Shaping a minibinder against a pentapeptide repeat protein

The site on this target, a pentapeptide repeat-containing protein from Bacillales, poses a mixed chemical problem. Its loops and short stretch of strand place greasy side chains among acids, bases and backbone groups, so a binder must cover nonpolar surface without stranding polar atoms. All structures and binding outcomes described here come from computation, not measurement.

Target sequence: MEDAVFDGANLNEAIFDKSDLRGASFKECTLDNAKIWMCNVSGISFDNLTLKGAKFDYSDLKDASFRNAFLINVSFKSELKKVIFDGATMEKVTYAILKGNKANLDHVKVI

Starting 84-residue minibinder: DNLNIAMANYLRREDEKGRMAIVVMLLKDGKILVYVKTDKSVALKEVKSEEEVLELAKNNGVELTEDELAKIREAYKKAVEHAQ

Predicted structure:
């Protein structure tokens, strides 16, 4: 069961610092330039969101999902091998960075 | 009503006594909003002091451990510091 407090919220430029966010929902929010720093977001869905300039750094992203997300200039200084990107759309630079960080990008769209 | 959030800190517990979440949010207009959710209760209220966060938790049936109290005090302090 999820906590919907962030659903539909404007989280552009918001800061999440050293927070355990498991159980939170981010449906239909905006997260442009948000900073998720040293957080636990494992298993959280960011599906279908546009994430321009967002940073998910030093965070636990295991089993987090970005299915069908739109990823522009996103930072993922975190382990990516168990992160779901299926159907995501991203620019060539973002693709190269994520691939170099061992993300599974077999089913993504590069624009 | 969409929230315009500048900073948030999330405290959660899930055990045999049930689920609890407390979120301390700094809004972009400088207000500090606190969300408290349990299996039986939900509240969202603007707070003006650390004591009001603790009162809101108590009024919603939440007993906080010493560790959880420390986390909530730190979350509130961070929100106030960021707003300055």
């Amino acid at each position: 069961m999820e906590d919907a407090v962030f659903d539909g919220a404007n989280l552009n430029e918001a800061i999440f610092d050293k927070s355990d966010l498991r159980g939170a929902s981010f449906k239909e929010c905006t997260l442009d330039n948000a900073k998720i720093w040293m957080c636990n977001v494992s298993g959280i869905s960011f599906d279908n969101l546009t994430l321009k300039g967002a940073k998910f750094d030093y965070s636990d992203l295991k089993d987090a999902s970005f299915r069908n997300a739109f990823l522009i200039n996103v930072s993922f200084k975190s382990e990516l091998k168990k992160v779901i990107f299926d159907g995501a759309t991203m620019e060539k630079v973002t693709y190269a960075i994520l691939k170099g960080n061992k993300a599974n990008l077999d089913h993504v769209k590069v624009i | 009503d969409n929230l315009n959030i500048a900073m948030a800190n999330y405290l959660r517990r899930e055990d045999e006594k049930g689920r609890m979440a407390i979120v301390v949010m700094l809004l972009k207009d400088g207000k500090i909003l606190v969300y408290v959710k349990t299996d039986k209760s939900v509240a969202l209220k603007e707070v003006k002091s650390e004591e009001e966060v603790l009162e809101l938790a108590k009024n919603n049936g939440v007993e906080l451990t010493e560790d959880e109290l420390a986390k909530i005090r730190e979350a509130y302090k961070k929100a106030v510091e960021h707003a300055q």

Mutations are always in the binder. Each design is compared with the baseline, the best design so far, beginning with this sequence.

1. Asparagine 9, in the first strand, changes to tyrosine. The asparagine only grazes target Asp17 and Ser19. The mutation is predicted to boost binding greatly and enters the baseline. Tyr9 rests against target Lys18 and Ser19, while binder Tyr10 gains a backbone hydrogen bond with target Asp20 and binder Tyr35 a hydrogen bond to target Asp3. The broad ring probably helps seat the strand.

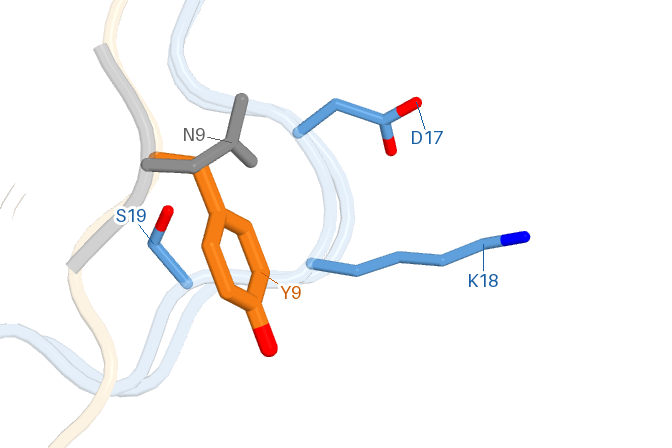
Asparagine 9 to tyrosine near target Asp17, Lys18 and Ser19, with the old side chain gray, the new one orange and target residues blue. Dashes in these pictures mark polar contacts in a single prediction; the text goes by what most predictions agree on, which may be fewer bonds.

2. Tyrosine 10 becomes lysine, arginine 19 lysine and valine 42 glutamate. Tyr10 hydrogen-bonds to target Asp3 and lies against Phe6, Leu21 and Ala24; Arg19 brushes target Met1, and Val42 has no lasting contact. The result is a predicted gain, and all three are carried forward. Lys10 forms a salt bridge with target Asp3 and hydrogen-bonds to the Arg22 backbone, Lys19 meets target Met1, and Glu42 stays clear. Binder Tyr35 and Lys37 lose their polar bonds to target Asp3. Lysine plausibly suits this acidic spot, though no mutation is isolated.

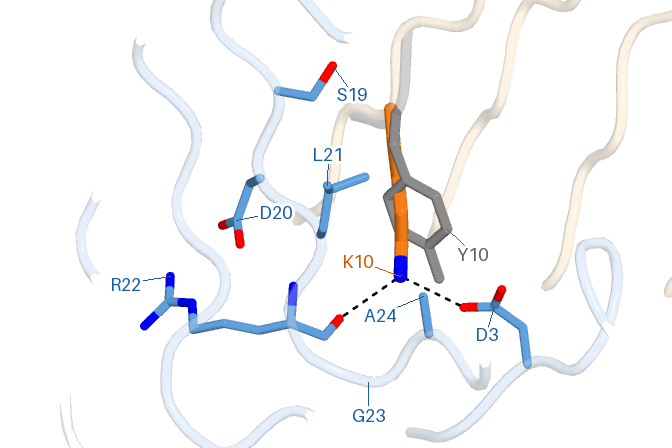
Tyrosine 10 to lysine, with target Asp3 and Ser19 through Ala24.

3. Histidine 82, a second-helix residue that skims target Ile15, is mutated to tyrosine. Predicted binding is essentially unchanged, and the baseline stands. The larger ring settles against target Ile15, but this extra contact apparently adds little alone.

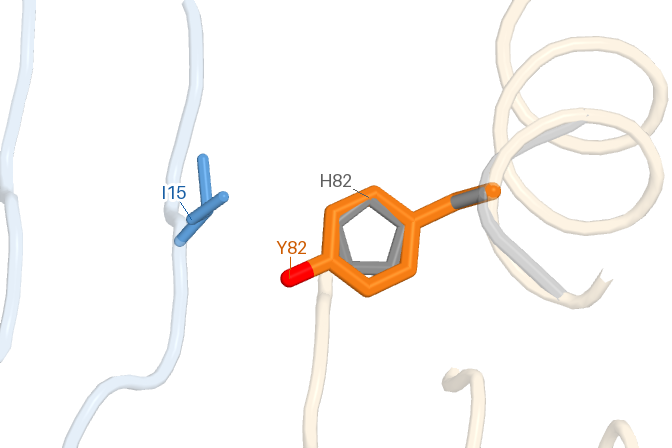
Histidine 82 to tyrosine beside target Ile15.

4. In the third strand, lysine 37 goes to arginine. The lysine touches target Met1 and Asp3 and hydrogen-bonds to the Glu2 backbone. The swap is computed to be neutral and is not kept. Arginine retains only the Met1 contact, suggesting that the others are dispensable.

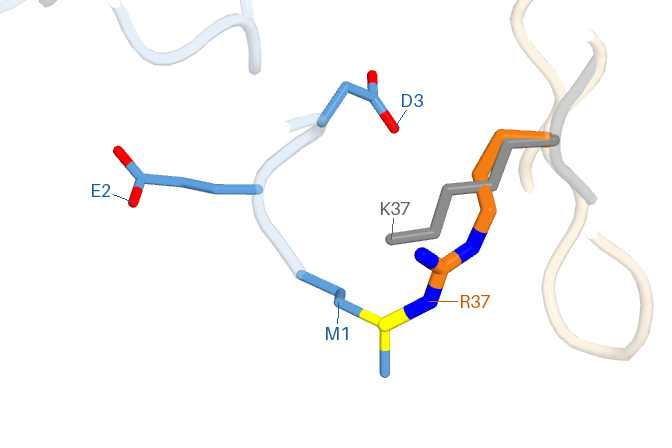
Lysine 37 to arginine near target Met1, Glu2 and Asp3.

5. This design combines tyrosine 9 to serine, lysine 19 to phenylalanine and tyrosine 35 to arginine. The old residues contact, respectively, target Lys18 and Ser19, Met1, and Asp3 and Val5. Predicted binding holds level, so the baseline remains. Ser9 hardly reaches the target and Phe19 loses Met1, while Arg35 forms a salt bridge with target Asp3 and still touches Val5. That charge pair may offset the loss of the Tyr9 ring.

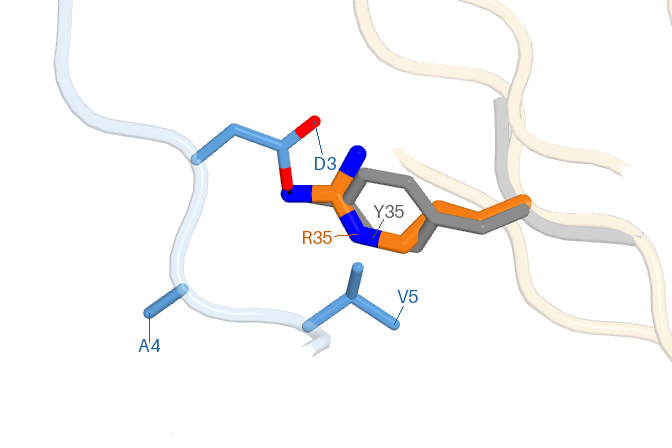
Tyrosine 35 to arginine, with target Asp3, Ala4 and Val5.

6. Asparagine 4, which hydrogen-bonds to target Asn10 from the binder's opening loop, becomes aspartate. No real change in binding is predicted, and the mutation is set aside. Aspartate has nearly the same shape and keeps the bond, which likely explains the tolerance.

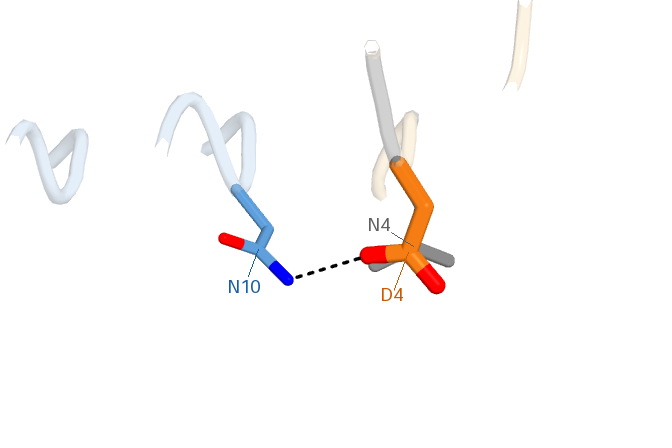
Asparagine 4 to aspartate beside target Asn10.

7. Isoleucine 5 changes to leucine, lysine 28 to arginine and lysine 37 to arginine. Ile5 nestles against target Phe6 and Leu11 and shares a backbone hydrogen bond with Asn10. Lys28, in a loop, bonds to target Asn10 and the Asn12 backbone, while Lys37 meets target Met1 through Asp3. The design is predicted to bind far more weakly and is dropped. No reliable bound arrangement emerges. Since Arg37 alone is neutral, suspicion falls on the altered side-chain shapes at positions 5 and 28.

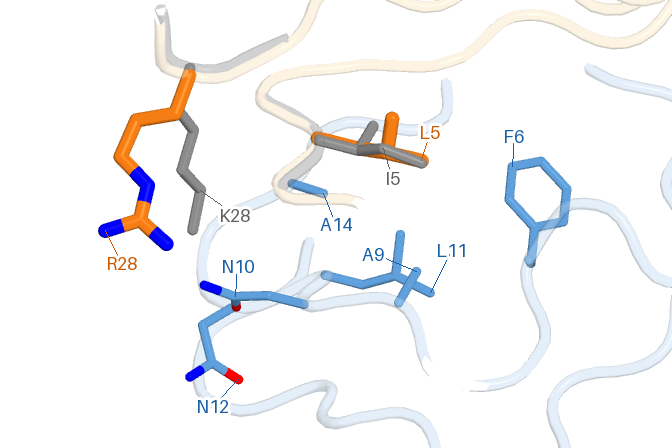
Isoleucine 5 to leucine and lysine 28 to arginine, overlaid on the baseline pose, with target Phe6, Ala9 through Asn12, and Ala14.

8. Lysine 28 to leucine alters only the residue that hydrogen-bonds to target Asn10 and the Asn12 backbone. This is computed to be highly unfavorable and is not retained. Leu28 finds no stable partner, and binder Tyr9, Met25 and Lys37 each lose some contact. Leucine's side chain cannot donate hydrogen bonds, so the lysine's reach and amino group probably anchor this end of the interface.

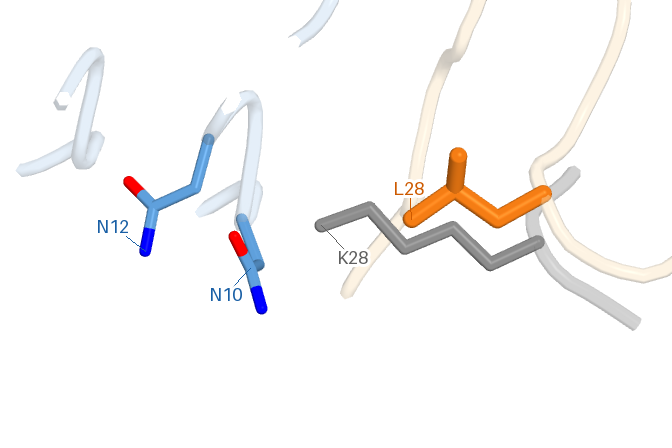
Lysine 28 to leucine near target Asn10 and Asn12.

9. Asparagine 2, lying against target Gly8, is mutated to glutamate. The computed effect is negligible, leaving the baseline in place. The contact shifts to target Ala9, as might be expected of an adaptable chain end.

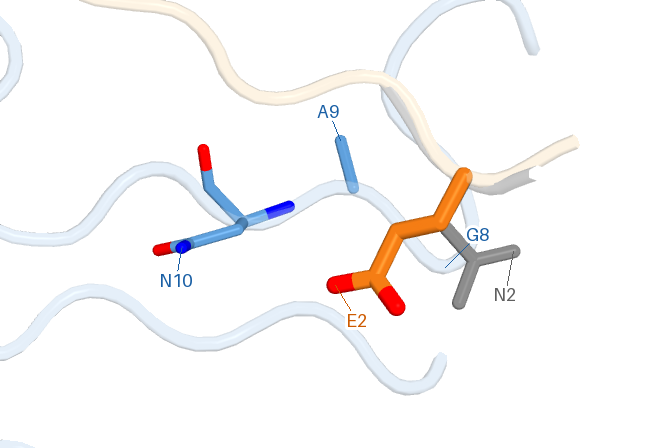
Asparagine 2 to glutamate, with target Gly8, Ala9 and Asn10.

10. Lysine 10 becomes isoleucine, arginine 12 proline and lysine 28 phenylalanine. Lys10 and Arg12 form salt bridges with target Asp3 and Asp20, respectively, and Lys28 bonds to target Asn10 and Asn12. A large predicted loss rules the design out. Its placement on the target is too uncertain to assign contacts. Three positive charges disappear and proline may distort the first strand, so several causes are plausible.

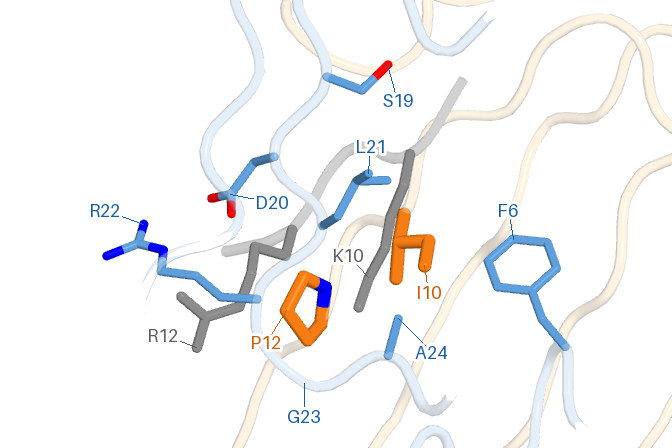
Lysine 10 to isoleucine and arginine 12 to proline, with target Phe6 and Ser19 through Ala24.

11. Methionine 20 goes to phenylalanine, alanine 79 to methionine and histidine 82 to tyrosine. Met20 and His82 lightly touch target Met1 and Ile15, respectively; Ala79 makes no sustained contact. The design is predicted to bind more tightly and becomes the baseline. Tyr82 leans on target Ile15 and binder Val23 gains target Val5, but Phe20 remains marginal and Met79 stays off the target. Because Tyr82 alone is neutral, the contacts do not fully explain the gain; better packing within the binder is one possibility.

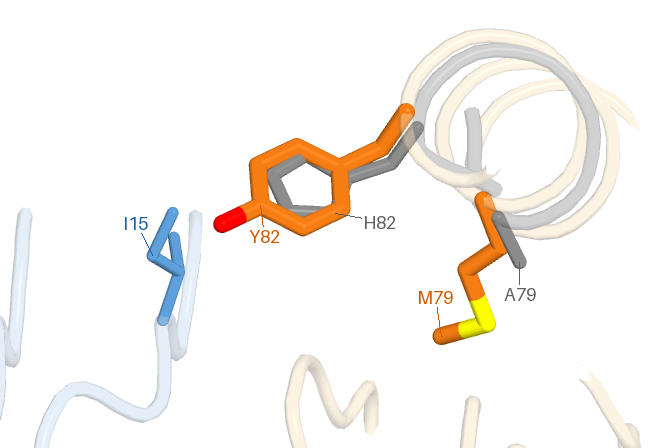
Histidine 82 to tyrosine and alanine 79 to methionine, with target Ile15.

12. Here the mutations are alanine 8 to isoleucine, arginine 12 to valine and lysine 19 to glutamate. Ala8 sits against target Phe6 and Phe16, Arg12 pairs with target Asp20, and Lys19 touches target Met1. Together they are predicted to diminish binding and are discarded. Ile8 keeps the same partners, Val12 touches target Asp20 without a salt bridge, and Glu19 largely withdraws from Met1. Losing positive charge near an acidic surface may be costly, as may crowding at position 8.

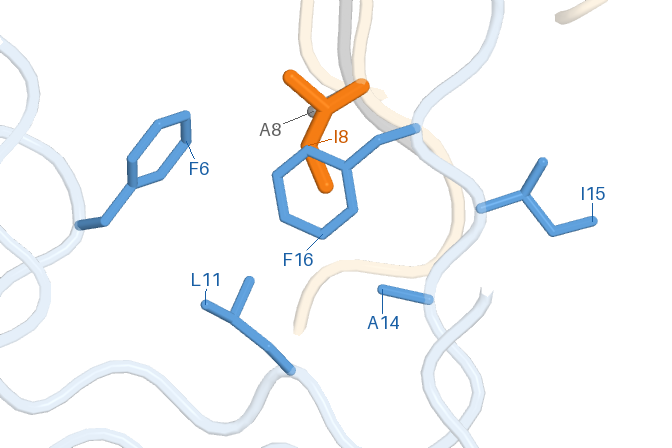
Alanine 8 to isoleucine, with target Phe6, Leu11, Ala14, Ile15 and Phe16.

13. Alanine 21 changes to leucine, methionine 25 to glutamate and tyrosine 35 to methionine. Ala21 is at the fringe of target Met1 and Asp3, Met25 covers target Val5 and Phe6, and Tyr35 meets target Asp3 and Val5. The combination is computed to be strongly unfavorable, and the baseline stays. No dependable complex is obtained. A carboxylate facing greasy target residues is a likely liability, although the other mutations may contribute.

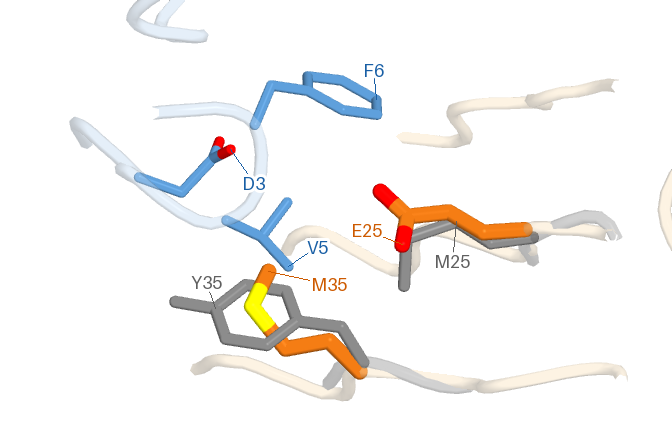
Tyrosine 35 to methionine and methionine 25 to glutamate, superposed on the baseline pose, with target Asp3, Val5 and Phe6.

14. Leucine 3 becomes tyrosine, lysine 10 tryptophan and tyrosine 82 leucine. Leu3 shares a backbone hydrogen bond with target Asn10, Lys10 bonds to target Asp3 and the Arg22 backbone, and Tyr82 contacts target Ile15. Predicted binding falls sharply, and none is kept. Tyr3 preserves the backbone bond, but Leu82 loses Ile15. Trp10 spreads across target Val5, Phe6 and Ala24 while giving up the lysine's side-chain bonds, and binder Arg12 loses its salt bridge. Added nonpolar contact seems a poor exchange here.

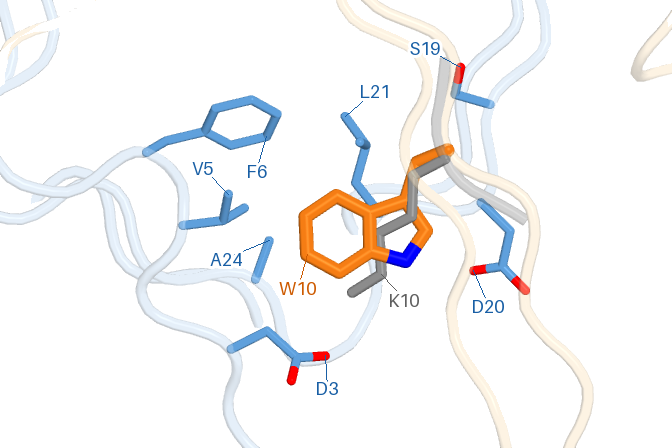
Lysine 10 to tryptophan, with target Asp3, Val5, Phe6, Ser19, Asp20, Leu21 and Ala24.

15. Tyrosine 9 is mutated to arginine, arginine 12 to histidine and tyrosine 82 to phenylalanine. The originals engage target Lys18 and Ser19, Asp20 and Arg22, and Ile15, respectively. The outcome is a predicted loss, so the baseline holds. New salt bridges join Arg9 to target Asp17 and binder Glu74 to target Lys18, but His12 makes none with target Asp20, and Phe82 only grazes Ile15. The new charge pairs apparently fail to repay what is lost.

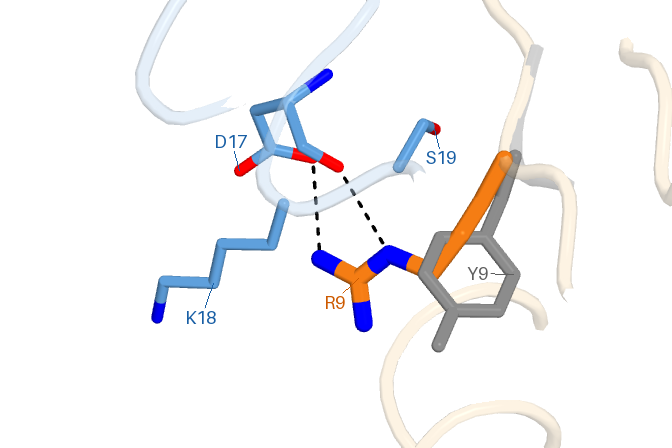
Tyrosine 9 to arginine near target Asp17, Lys18 and Ser19.

16. Lysine 37 to arginine returns on the current baseline, where the lysine still contacts target Met1, Glu2 and Asp3. It is computed to make little difference and is not adopted. Arginine keeps the Met1 contact and the bond to the Glu2 backbone, so either long, basic side chain seems adequate.

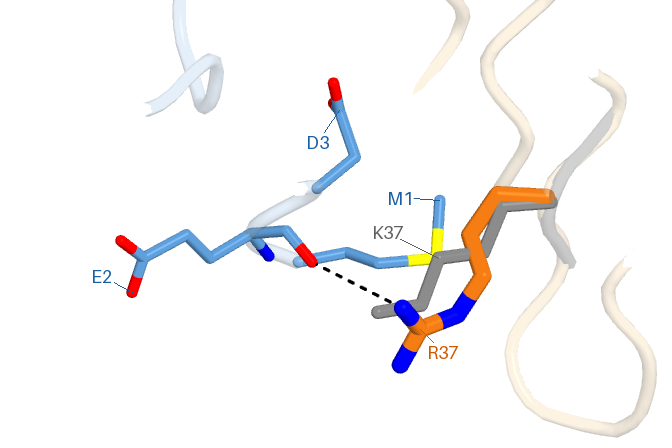
Lysine 37 to arginine beside target Met1, Glu2 and Asp3.

17. Lysine 10 goes to tryptophan, lysine 28 to histidine and threonine 38 to leucine. Lys10 pairs with target Asp3, Lys28 bonds to the target Asn12 backbone, and Thr38 brushes target Met1. These mutations are predicted to diminish binding severely and are left behind. Trp10 again trades polar bonds for bulk, the shorter His28 scarcely reaches Asn12, and Leu38 makes no lasting contact. Binder Lys37 picks up the salt bridge with target Asp3, apparently without compensating.

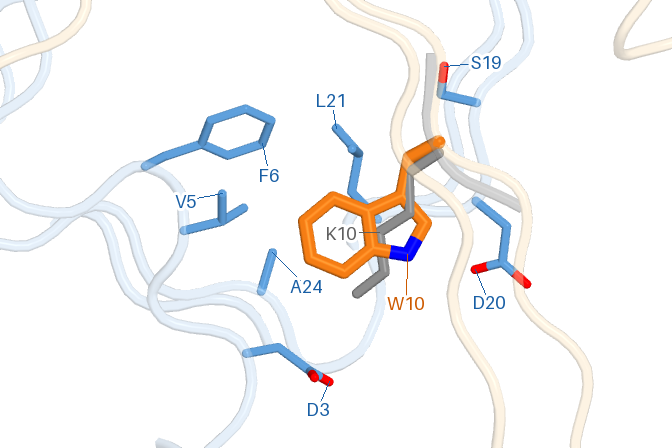
Lysine 10 to tryptophan among target Asp3, Val5, Phe6, Ser19, Asp20, Leu21 and Ala24.

18. Methionine 7, which lies against target Ile15 from the first strand, becomes lysine. This design is predicted to bind much more weakly and is not carried forward. No trustworthy pose remains. The side chains are similar in length, so the likely problem is placing a charge against a hydrophobic residue.

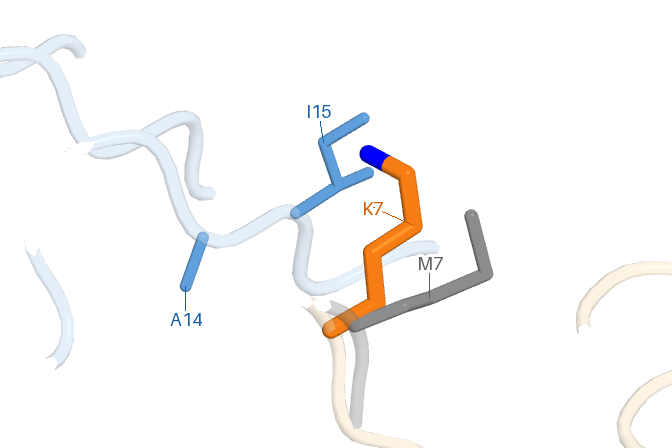
Methionine 7 to lysine, placed on the baseline pose, with target Ala14 and Ile15.

The best overall is design 11, which carries Tyr9, Lys10, Lys19, Phe20, Glu42, Met79 and Tyr82. It is predicted to bind far more tightly than the starting minibinder, with a confidently modelled interface.

Final sequence: DNLNIAMAYKLRREDEKGKFAIVVMLLKDGKILVYVKTDKSEALKEVKSEEEVLELAKNNGVELTEDELAKIREAYKKMVEYAQ

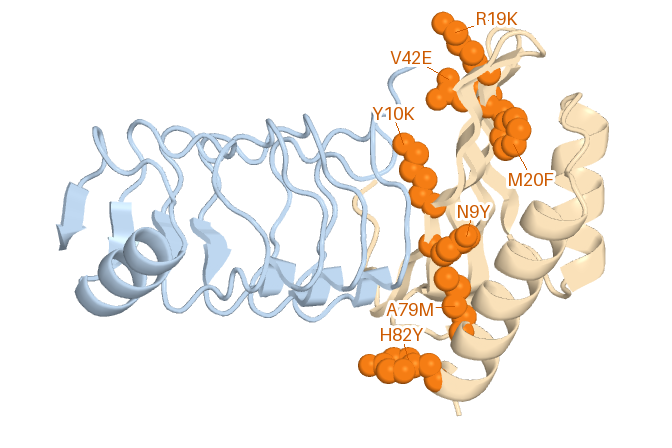
The final complex, with the target pale blue, the binder pale orange and side chains that differ from the start as orange spheres.

The predictions favor a binder whose opening loop and first strand make backbone hydrogen bonds with target Asn10, Ile15 and Asp20. Nonpolar side chains accompany them: binder Ile5, Ala8, Val23 and Met25 cover the patch around target Phe6, while Met7 and Tyr82 meet target Ile15. Tyrosine at binder position 9 gives the clearest single predicted gain, though serine is tolerated alongside other mutations.

Around this core, the predictions favor long, basic side chains: binder Lys28 reaching the target Asn12 backbone, Lys10 pairing with target Asp3, and Arg12 with target Asp20. Binder positions 2, 4 and 37 accept the polar replacements tried. The clearest things to avoid are a positive charge at position 7 and a hydrophobic replacement at 28. Glutamate at 25, tryptophan at 10 and removal of Arg12 also accompany predicted losses, but only in combinations, so those warnings are less certain.